Designing a minibinder for a Salmonella Icd-like protein

A single tyrosine stands at the start of a strand in this site, among neighbours from a helix, a second strand and several loops. The target is the host cell division inhibitor Icd-like protein of Salmonella enterica, possibly just one domain of it, and the binder is a helical miniprotein of 94 residues. All structures and binding outcomes here are computer predictions, not measurements.

Target sequence: MRNNRPCFVWRFFSCQQSTYHTVTATSEREARAQLPDAPCLFAARIRVEGCAMFKIIVTSTDHATGCTTRVTLRQTYKTLKGAEKAAQRLAYVCSPDGRTITFTRDADVQEVRHA

Starting binder: DSSRRLAAFLKSARISPKEFFRILFIIVKLLRNGRSPDRISAPKSFILRILREGLRYLKSGSADYEFDPSLGLDSREVRRLRRRVKRALKRLKQ

Predicted complex (target, then binder):
Amino acid sequence: MRNNRPCFVWRFFSCQQSTYHTVTATSEREARAQLPDAPCLFAARIRVEGCAMFKIIVTSTDHATGCTTRVTLRQTYKTLKGAEKAAQRLAYVCSPDGRTITFTRDADVQEVRHA
Amino acid sequence: DSSRRLAAFLKSARISPKEFFRILFIIVKLLRNGRSPDRISAPKSFILRILREGLRYLKSGSADYEFDPSLGLDSREVRRLRRRVKRALKRLKQ
């Protein structure tokens, strides 16, 4: 079971370039992994305003053709639990002959991120 | 060995090795809270077979390049999935 993970905007000063790098991440480790050079000095962590938001990505696969479609639903959710419950209702597996899988639908929850 | 056995099953079921773990995750998700598996349009015996073959493979601990180790399952994720498959099997047998 996962708790909400707030997103932060991180600013680091690059000693090599004498300028700031700005990245978005949930932890300092994730933020530092995005930096293009080293050493970089922590400068600021700014909490993204508002509540954590979640979206559902639906992946449907027709196994006879191999075609996969991926759709992000417009509905947003305020809690991880609410999004997970909705995602569970969308999942589906079909094997009419009991010998092959013909169709599957998976629904994954993603936290909303700023670009 | 375990990877060869899984490959044979997947070939007979026309399940891509790339998709097998995704299908396994979907089935486990559908069986997690449900007493009504109406979102599984498949014979119970086939779903049991998929779960059993998955569990056998997950218990082996083998890395298997035939099933694409780039799926990125670390040992923690494998243990979690194995546990969830075991639970799903227990529920479905009842």
């Amino acid at each position: 079971m996962r708790n909400n993970r707030p997103c932060f905007v991180w600013r680091f000063f690059s000693c090599q370039q004498s300028t700031y790098h700005t990245v978005t991440a949930t932890s300092e480790r994730e933020a530092r992994a995005q930096l293009p050079d080293a050493p970089c000095l922590f400068a600021a962590r700014i909490r993204v305003e508002g509540c954590a938001m979640f979206k559902i990505i639906v992946t449907s696969t027709d196994h006879a053709t191999g075609c996969t479609t991926r759709v992000t639903l417009r509905q947003t959710y305020k809690t991880l639990k609410g999004a997970e419950k909705a995602a569970q209702r969308l999942a589906y597996v079909c094997s009419p002959d009991g010998r092959t899988i013909t169709f599957t639908r998976d629904a994954d929850v993603q936290e909303v991120r700023h670009a | 060995d375990s990877s060869r056995r899984l490959a044979a099953f997947l070939k007979s079921a026309r399940i891509s090795p790339k998709e097998f773990f995704r299908i396994l995750f979907i089935i486990v998700k559908l069986l997690r809270n449900g007493r009504s598996p109406d979102r599984i349009s498949a014979p119970k015996s086939f779903i049991l077979r998929i779960l059993r073959e998955g569990l056998r493979y997950l218990k082996s601990g083998s890395a298997d390049y035939e099933f694409d180790p780039s799926l990125g399952l670390d040992s923690r994720e494998v243990r979690r999935l194995r546990r969830r498959v075991k639970r799903a099997l227990k529920r479905l047998k009842q």

Every change is made in the binder. Each design is compared with the baseline, the best design up to that point, beginning with the starting binder.

Design 1. Is the I27A variant predicted to be a stronger binder? Result: No, it is predicted to be weaker. I27, in the binder's second helix, only grazes the target's V93, yet with alanine there the complex has no reliable pose. So small a contact hardly explains the loss, and the isoleucine may instead support the binder's own fold.

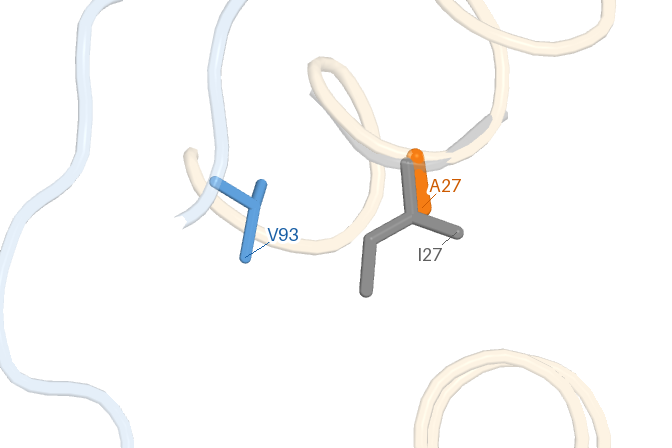
I27A beside the target's V93, with the old side chain in gray, the new one in orange and target residues in blue. In every panel, a dashed line is a polar contact in that particular model; the discussion ignores those that don't recur across predictions.

Design 2. Would ordering F46R be expected to give a better binder than the baseline? Result: No, a worse one. F46, in the third helix, lies against the target loop formed by S95, G98, R99, T100 and I101. With arginine, no convincing complex emerges. A flat, nonpolar ring probably suits this loop better than a flexible, charged chain.

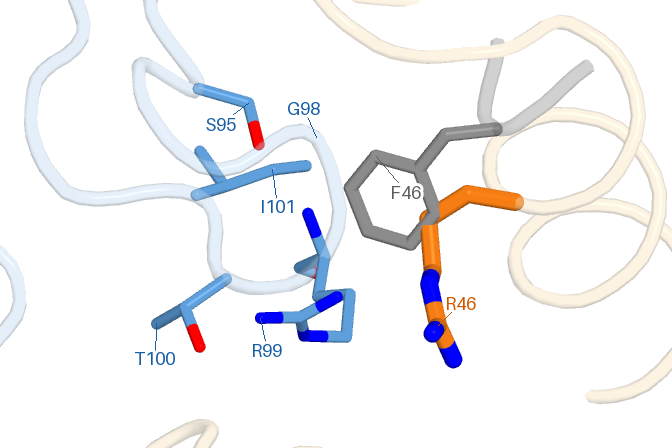
F46R with target residues S95, G98, R99, T100 and I101.

Design 3. Which way does predicted affinity move with A42F? Result: Downward. A42, in the loop between the binder's second and third helices, rests on the target's S95. The phenylalanine variant cannot be placed with confidence, which suggests too little room for a ring where a methyl group fits.

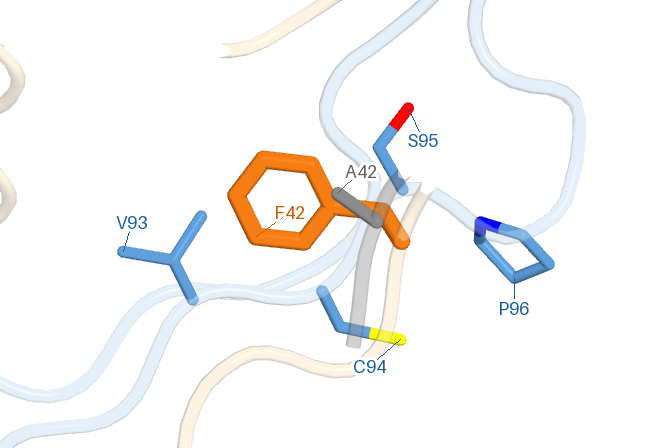
A42F, laid onto the earlier design's pose, with target residues V93, C94, S95 and P96.

Design 4. Imagine a binder that differs from the baseline only by S41V. How does its computed affinity compare? Result: It is roughly unchanged. In this loop position, serine and valine both touch the target's Y92 and C94 and form backbone-to-backbone hydrogen bonds with V93 and S95. Such bonds need no serine hydroxyl, which may explain the tolerance. Elsewhere, binder I50 leaves target I101. The baseline keeps S41.

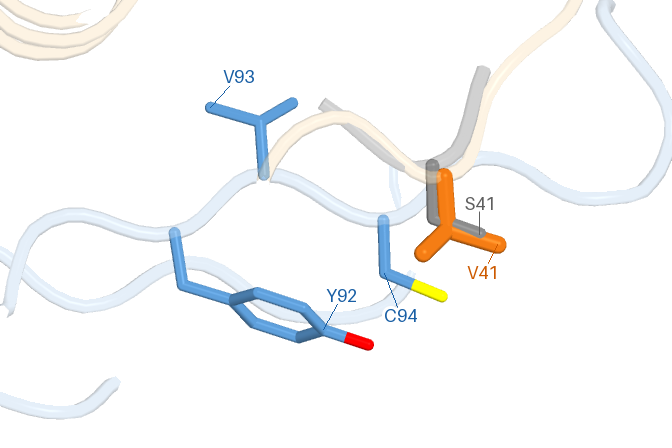
S41V with target residues Y92, V93 and C94.

Design 5. Does the R35G variant bind more tightly than the baseline in the prediction? Result: Yes, more tightly. R35, in the same loop, has no lasting contact with the target, and glycine only brushes the target's Q88. Binder R39 gains a hydrogen bond to the backbone of target A91 and binder I23 reaches target I101, while binder L30 loses target V93. Glycine's backbone freedom may let the loop settle more comfortably. R35G joins the baseline.

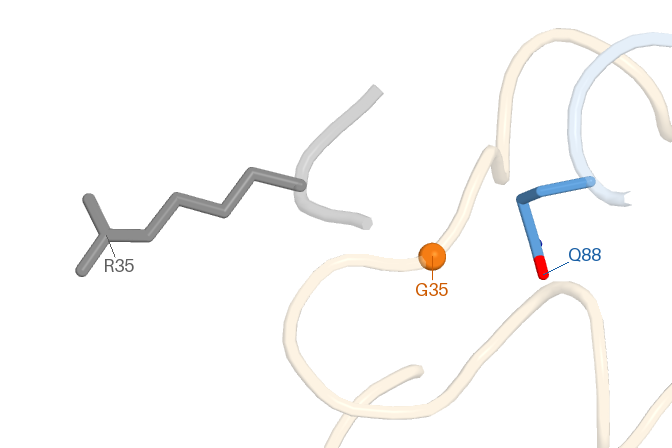
R35G near the target's Q88, with the old binder laid onto the new pose.

Design 6. How should I15V rank against the baseline in predicted binding? Result: Level with it. In the loop before the second helix, valine meets the target's I101 as isoleucine does, so the shorter branched chain seems sufficient. Binder I23, K29 and I50 lose contacts with target H63, D108 and I101, respectively, at no evident cost. The change is not kept.

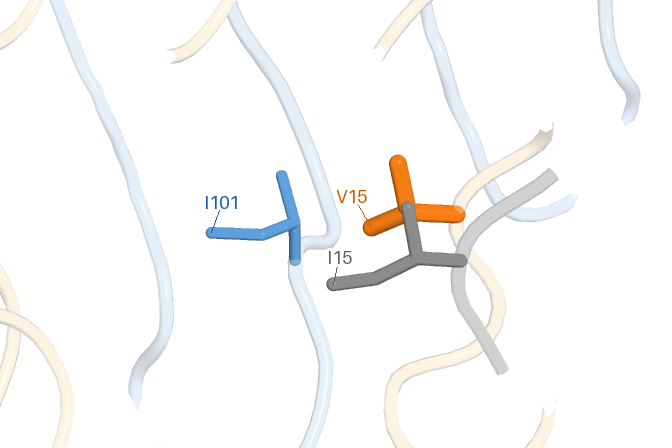
I15V with the target's I101.

Design 7. Is the variant with R32S and R39W a stronger binder in the model? Result: No, it is far weaker. Both positions are in the loop after the second helix. R32 barely reaches the target's Q88, whereas R39 hydrogen-bonds to the backbone of target R89, A91 and V93 and leans on Y92. The variant has no trustworthy pose. Tryptophan may be too bulky to fit those bonds, but the two changes come together and neither can be blamed alone.

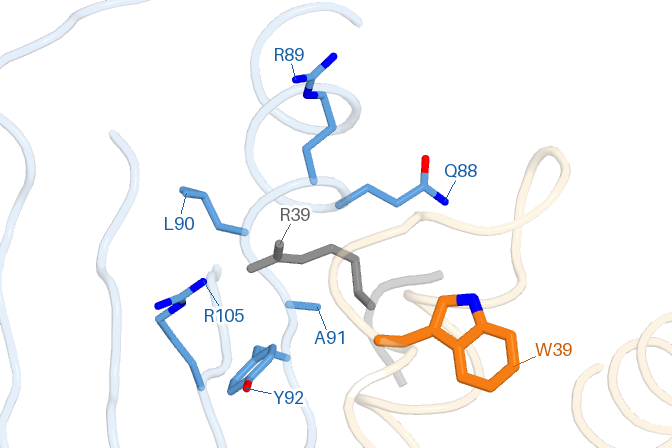
R39W with target residues Q88, R89, L90, A91, Y92 and R105.

Design 8. Would ordering I15V with L30A give a better predicted binder? Result: No, an equivalent one. V15 now has no steady contact with the target's I101. In the second helix, L30 covers target A91 and Y92, while alanine reaches only A91. Binder R39 loses its contacts with those two residues, and binder I23 leaves target H63. New contacts may compensate: binder K29 settles on target Q88 and A91, and the backbone of binder R32 bonds to Q88. Neither change is kept.

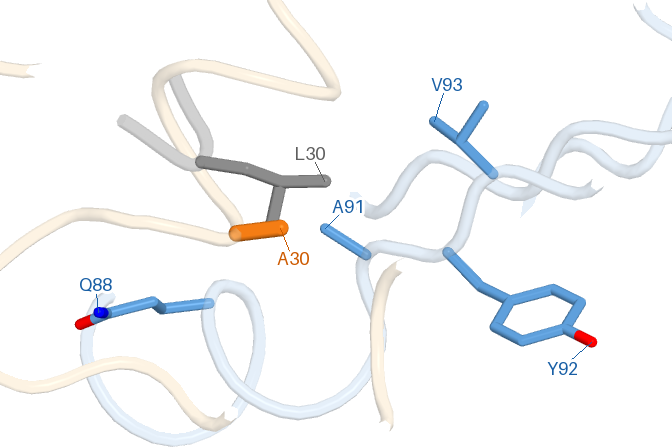
L30A with target residues Q88, A91, Y92 and V93.

Design 9. In which direction does R39N move the computed affinity? Result: Upward. Arginine at this loop position bonds to the target's backbone but brings its positive charge close to the target's R105. Asparagine keeps the hydrogen bonds to R89, A91 and V93, giving up only the packing on Y92. Relief of charge repulsion is a plausible reason for the gain. Binder E19 also gains a hydrogen bond to target H63, and binder K29 touches target Q88. R39N joins R35G in the baseline.

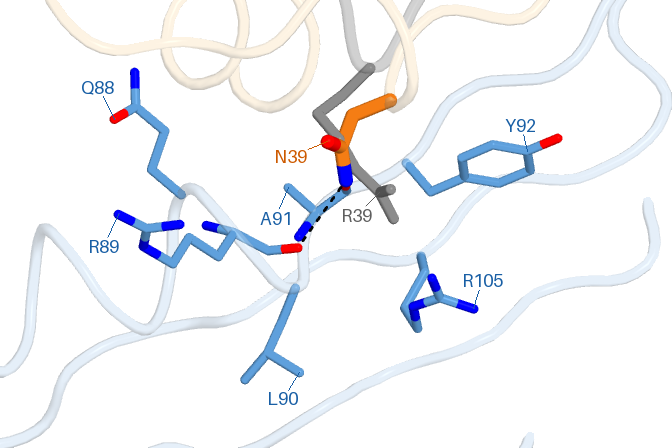
R39N with target residues Q88, R89, L90, A91, Y92 and R105.

Design 10. Suppose D38P is the only difference from the baseline. How does predicted affinity compare? Result: It is lower. D38, in the loop, skims the target's Y92, and proline makes no steady contact. Binder S41 gains a hydrogen bond to Y92, while binder E19 loses its bond to target H63. Proline's rigid ring may strain the backbone next to binder N39, although the contacts do not settle the cause. The baseline stands.

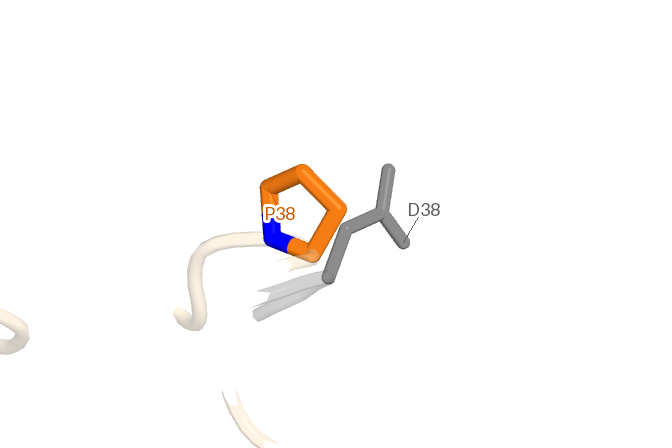
D38P, with no target residue close enough to be drawn.

Design 11. Is the N39S variant expected to bind more tightly than the baseline? Result: No, less tightly. Serine keeps the main-chain hydrogen bond to the target's V93 but loses the bonds to the backbone of R89 and A91. Arginine and asparagine both make them, so serine is probably too short. Avoiding positive charge is apparently not enough here, and N39 stays.

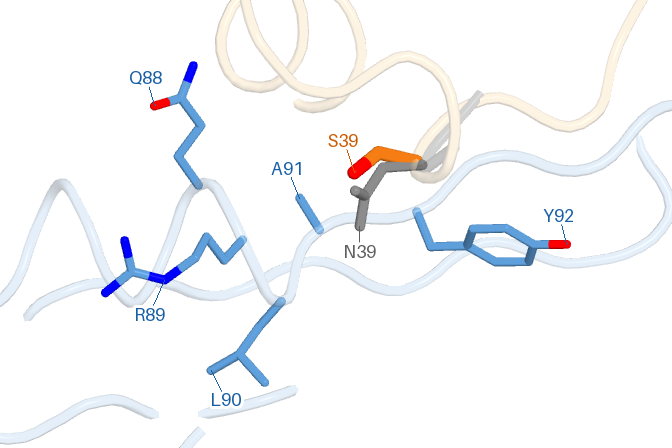
N39S with target residues Q88, R89, L90, A91 and Y92.

Design 12. Where should N33T rank against the baseline in modelled binding? Result: Below it. Asparagine and threonine at this loop position both make only glancing contact with the target's Q88. Binder E19 loses its hydrogen bond to target H63, but the contacts offer no clear explanation. The branched threonine may suit the loop's shape less well, and it is dropped.

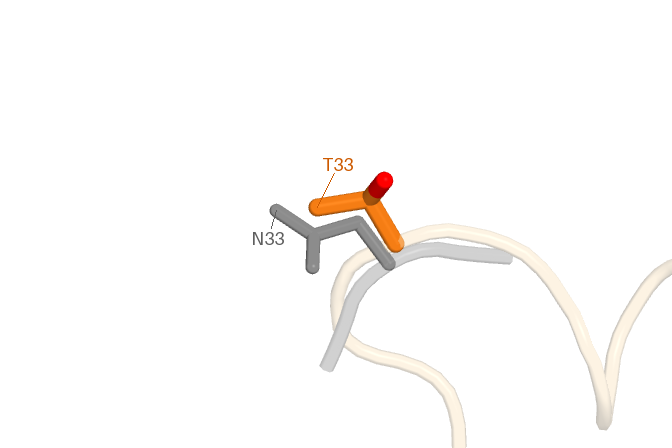
N33T, with no target residue near enough to be shown.

Design 13. Is the variant carrying I26L and K29D predicted to be a stronger binder? Result: No, a weaker one. Both changes lie in the second helix. I26 sits on the target's T104 and D106, while leucine sits on V93 and T104. K29 forms a salt bridge with target D106, bonds to the backbone of A107 and packs against Q88. Aspartate loses all of these and keeps only its main-chain bond to Q88. New contacts from binder R22 to D106 and binder R32 to Q88 do not make up the difference. Reversing the charge beside an acidic patch is the likely cost, though it is not tested separately. Both changes are dropped.

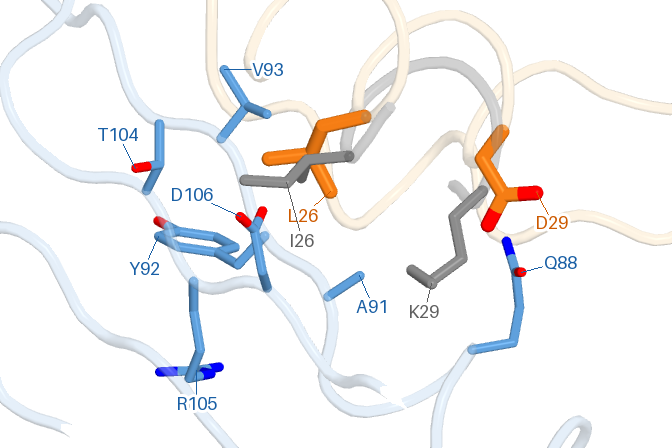
I26L and K29D with target residues Q88, A91, Y92, V93, T104, R105 and D106.

Design 14. Would ordering E19Q with L30I be expected to give a better binder? Result: Yes, a better one. Both are in the second helix. Glutamine still rests on the target's H63 but lacks glutamate's hydrogen bond to it. Isoleucine keeps leucine's contacts with target A91 and Y92 and gives up V93, while binder K29 gains contact with A91. Removing a charge or reshaping the nonpolar packing could help, but the contacts do not show which matters. Both changes enter the baseline.

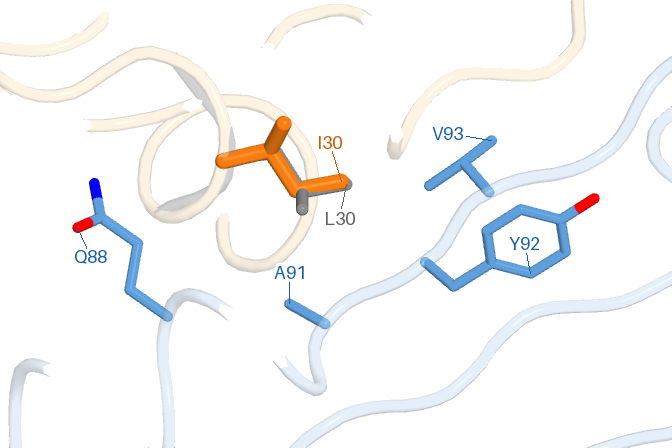
L30I with target residues Q88, A91, Y92 and V93.

Design 15. Which way does predicted affinity move with I23T? Result: It stays about where it is. I23, in the second helix, contacts the target's I101, and threonine contacts both I101 and V93. Binder R14 leaves target T100, and binder K29 stops packing on target Q88. Threonine's similar branching may let it stand in for isoleucine. The baseline keeps I23.

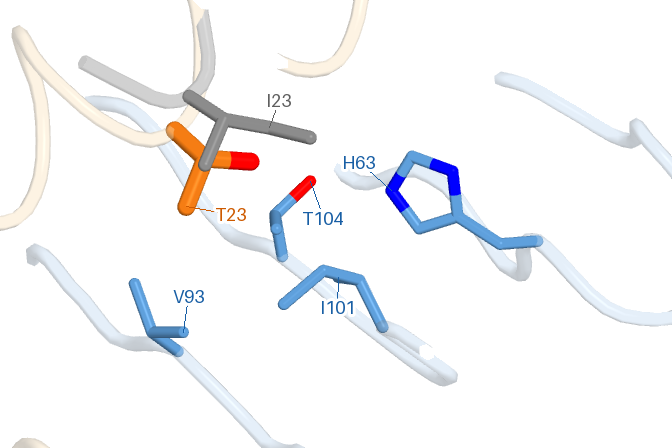
I23T with target residues H63, V93, I101 and T104.

Design 16. Picture the baseline with K11R as its only change. How does the computed affinity compare? Result: It is comparable. Neither lysine nor arginine at this position in the first helix has a steady contact with the target, and the charge is the same, so little effect is unsurprising. K11 stays.

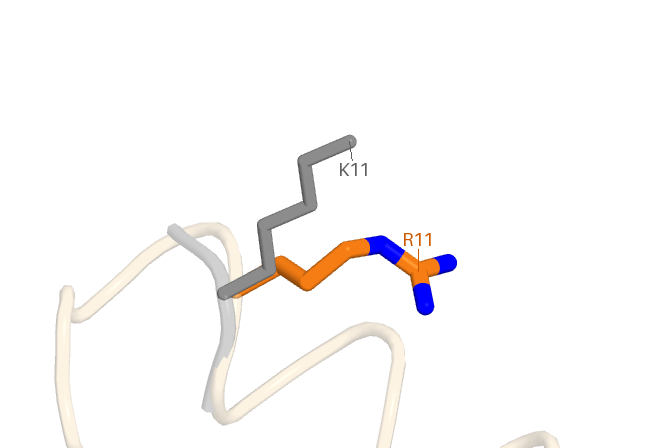
K11R, with no target residue within drawing range.

The best design overall is design 14, which carries E19Q, L30I, R35G and R39N. It is predicted to bind far better than the starting binder, and its interface is modelled with confidence.

Final binder: DSSRRLAAFLKSARISPKQFFRILFIIVKILRNGGSPDNISAPKSFILRILREGLRYLKSGSADYEFDPSLGLDSREVRRLRRRVKRALKRLKQ

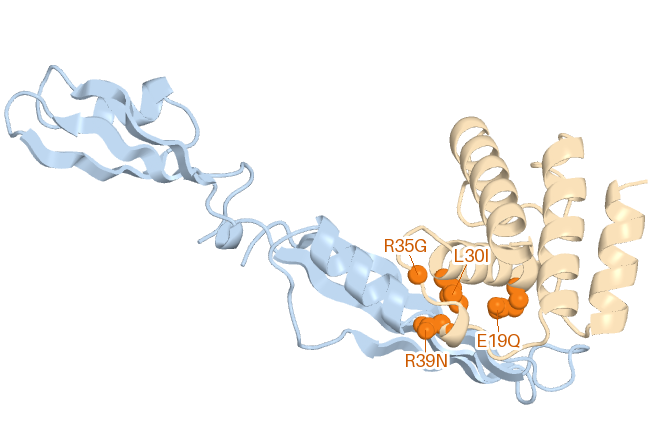
The whole final complex, with the target in pale blue, the binder in pale orange and side chains that differ from the start as orange spheres.

The predictions favor a binder loop that follows the target's backbone from R89 to S95. Binder position 39 does best with a neutral polar side chain long enough to bond to R89 and A91, asparagine being the best tried. Position 41 bonds through its main chain and accepts serine or valine. Alanine is preferred to a bulky ring at 42, and glycine to arginine at 35.

On either side, the predictions favor an aromatic F46 against the target's S95 to I101 loop, and a second helix that offers nonpolar I26 to V93 and T104, I30 to A91 and Y92, and a positive K29 to D106 and D108. Binder Q19 lies on target H63, though its benefit is seen only together with I30. Binder positions 11, 15 and 23 tolerate the similar side chains tried.

The predictions argue against positive charge near the target's R105 and against the binder changes I27A, N33T, D38P, N39S, A42F and F46R. They also disfavor aspartate at 29 and tryptophan at 39, each tested only alongside another change.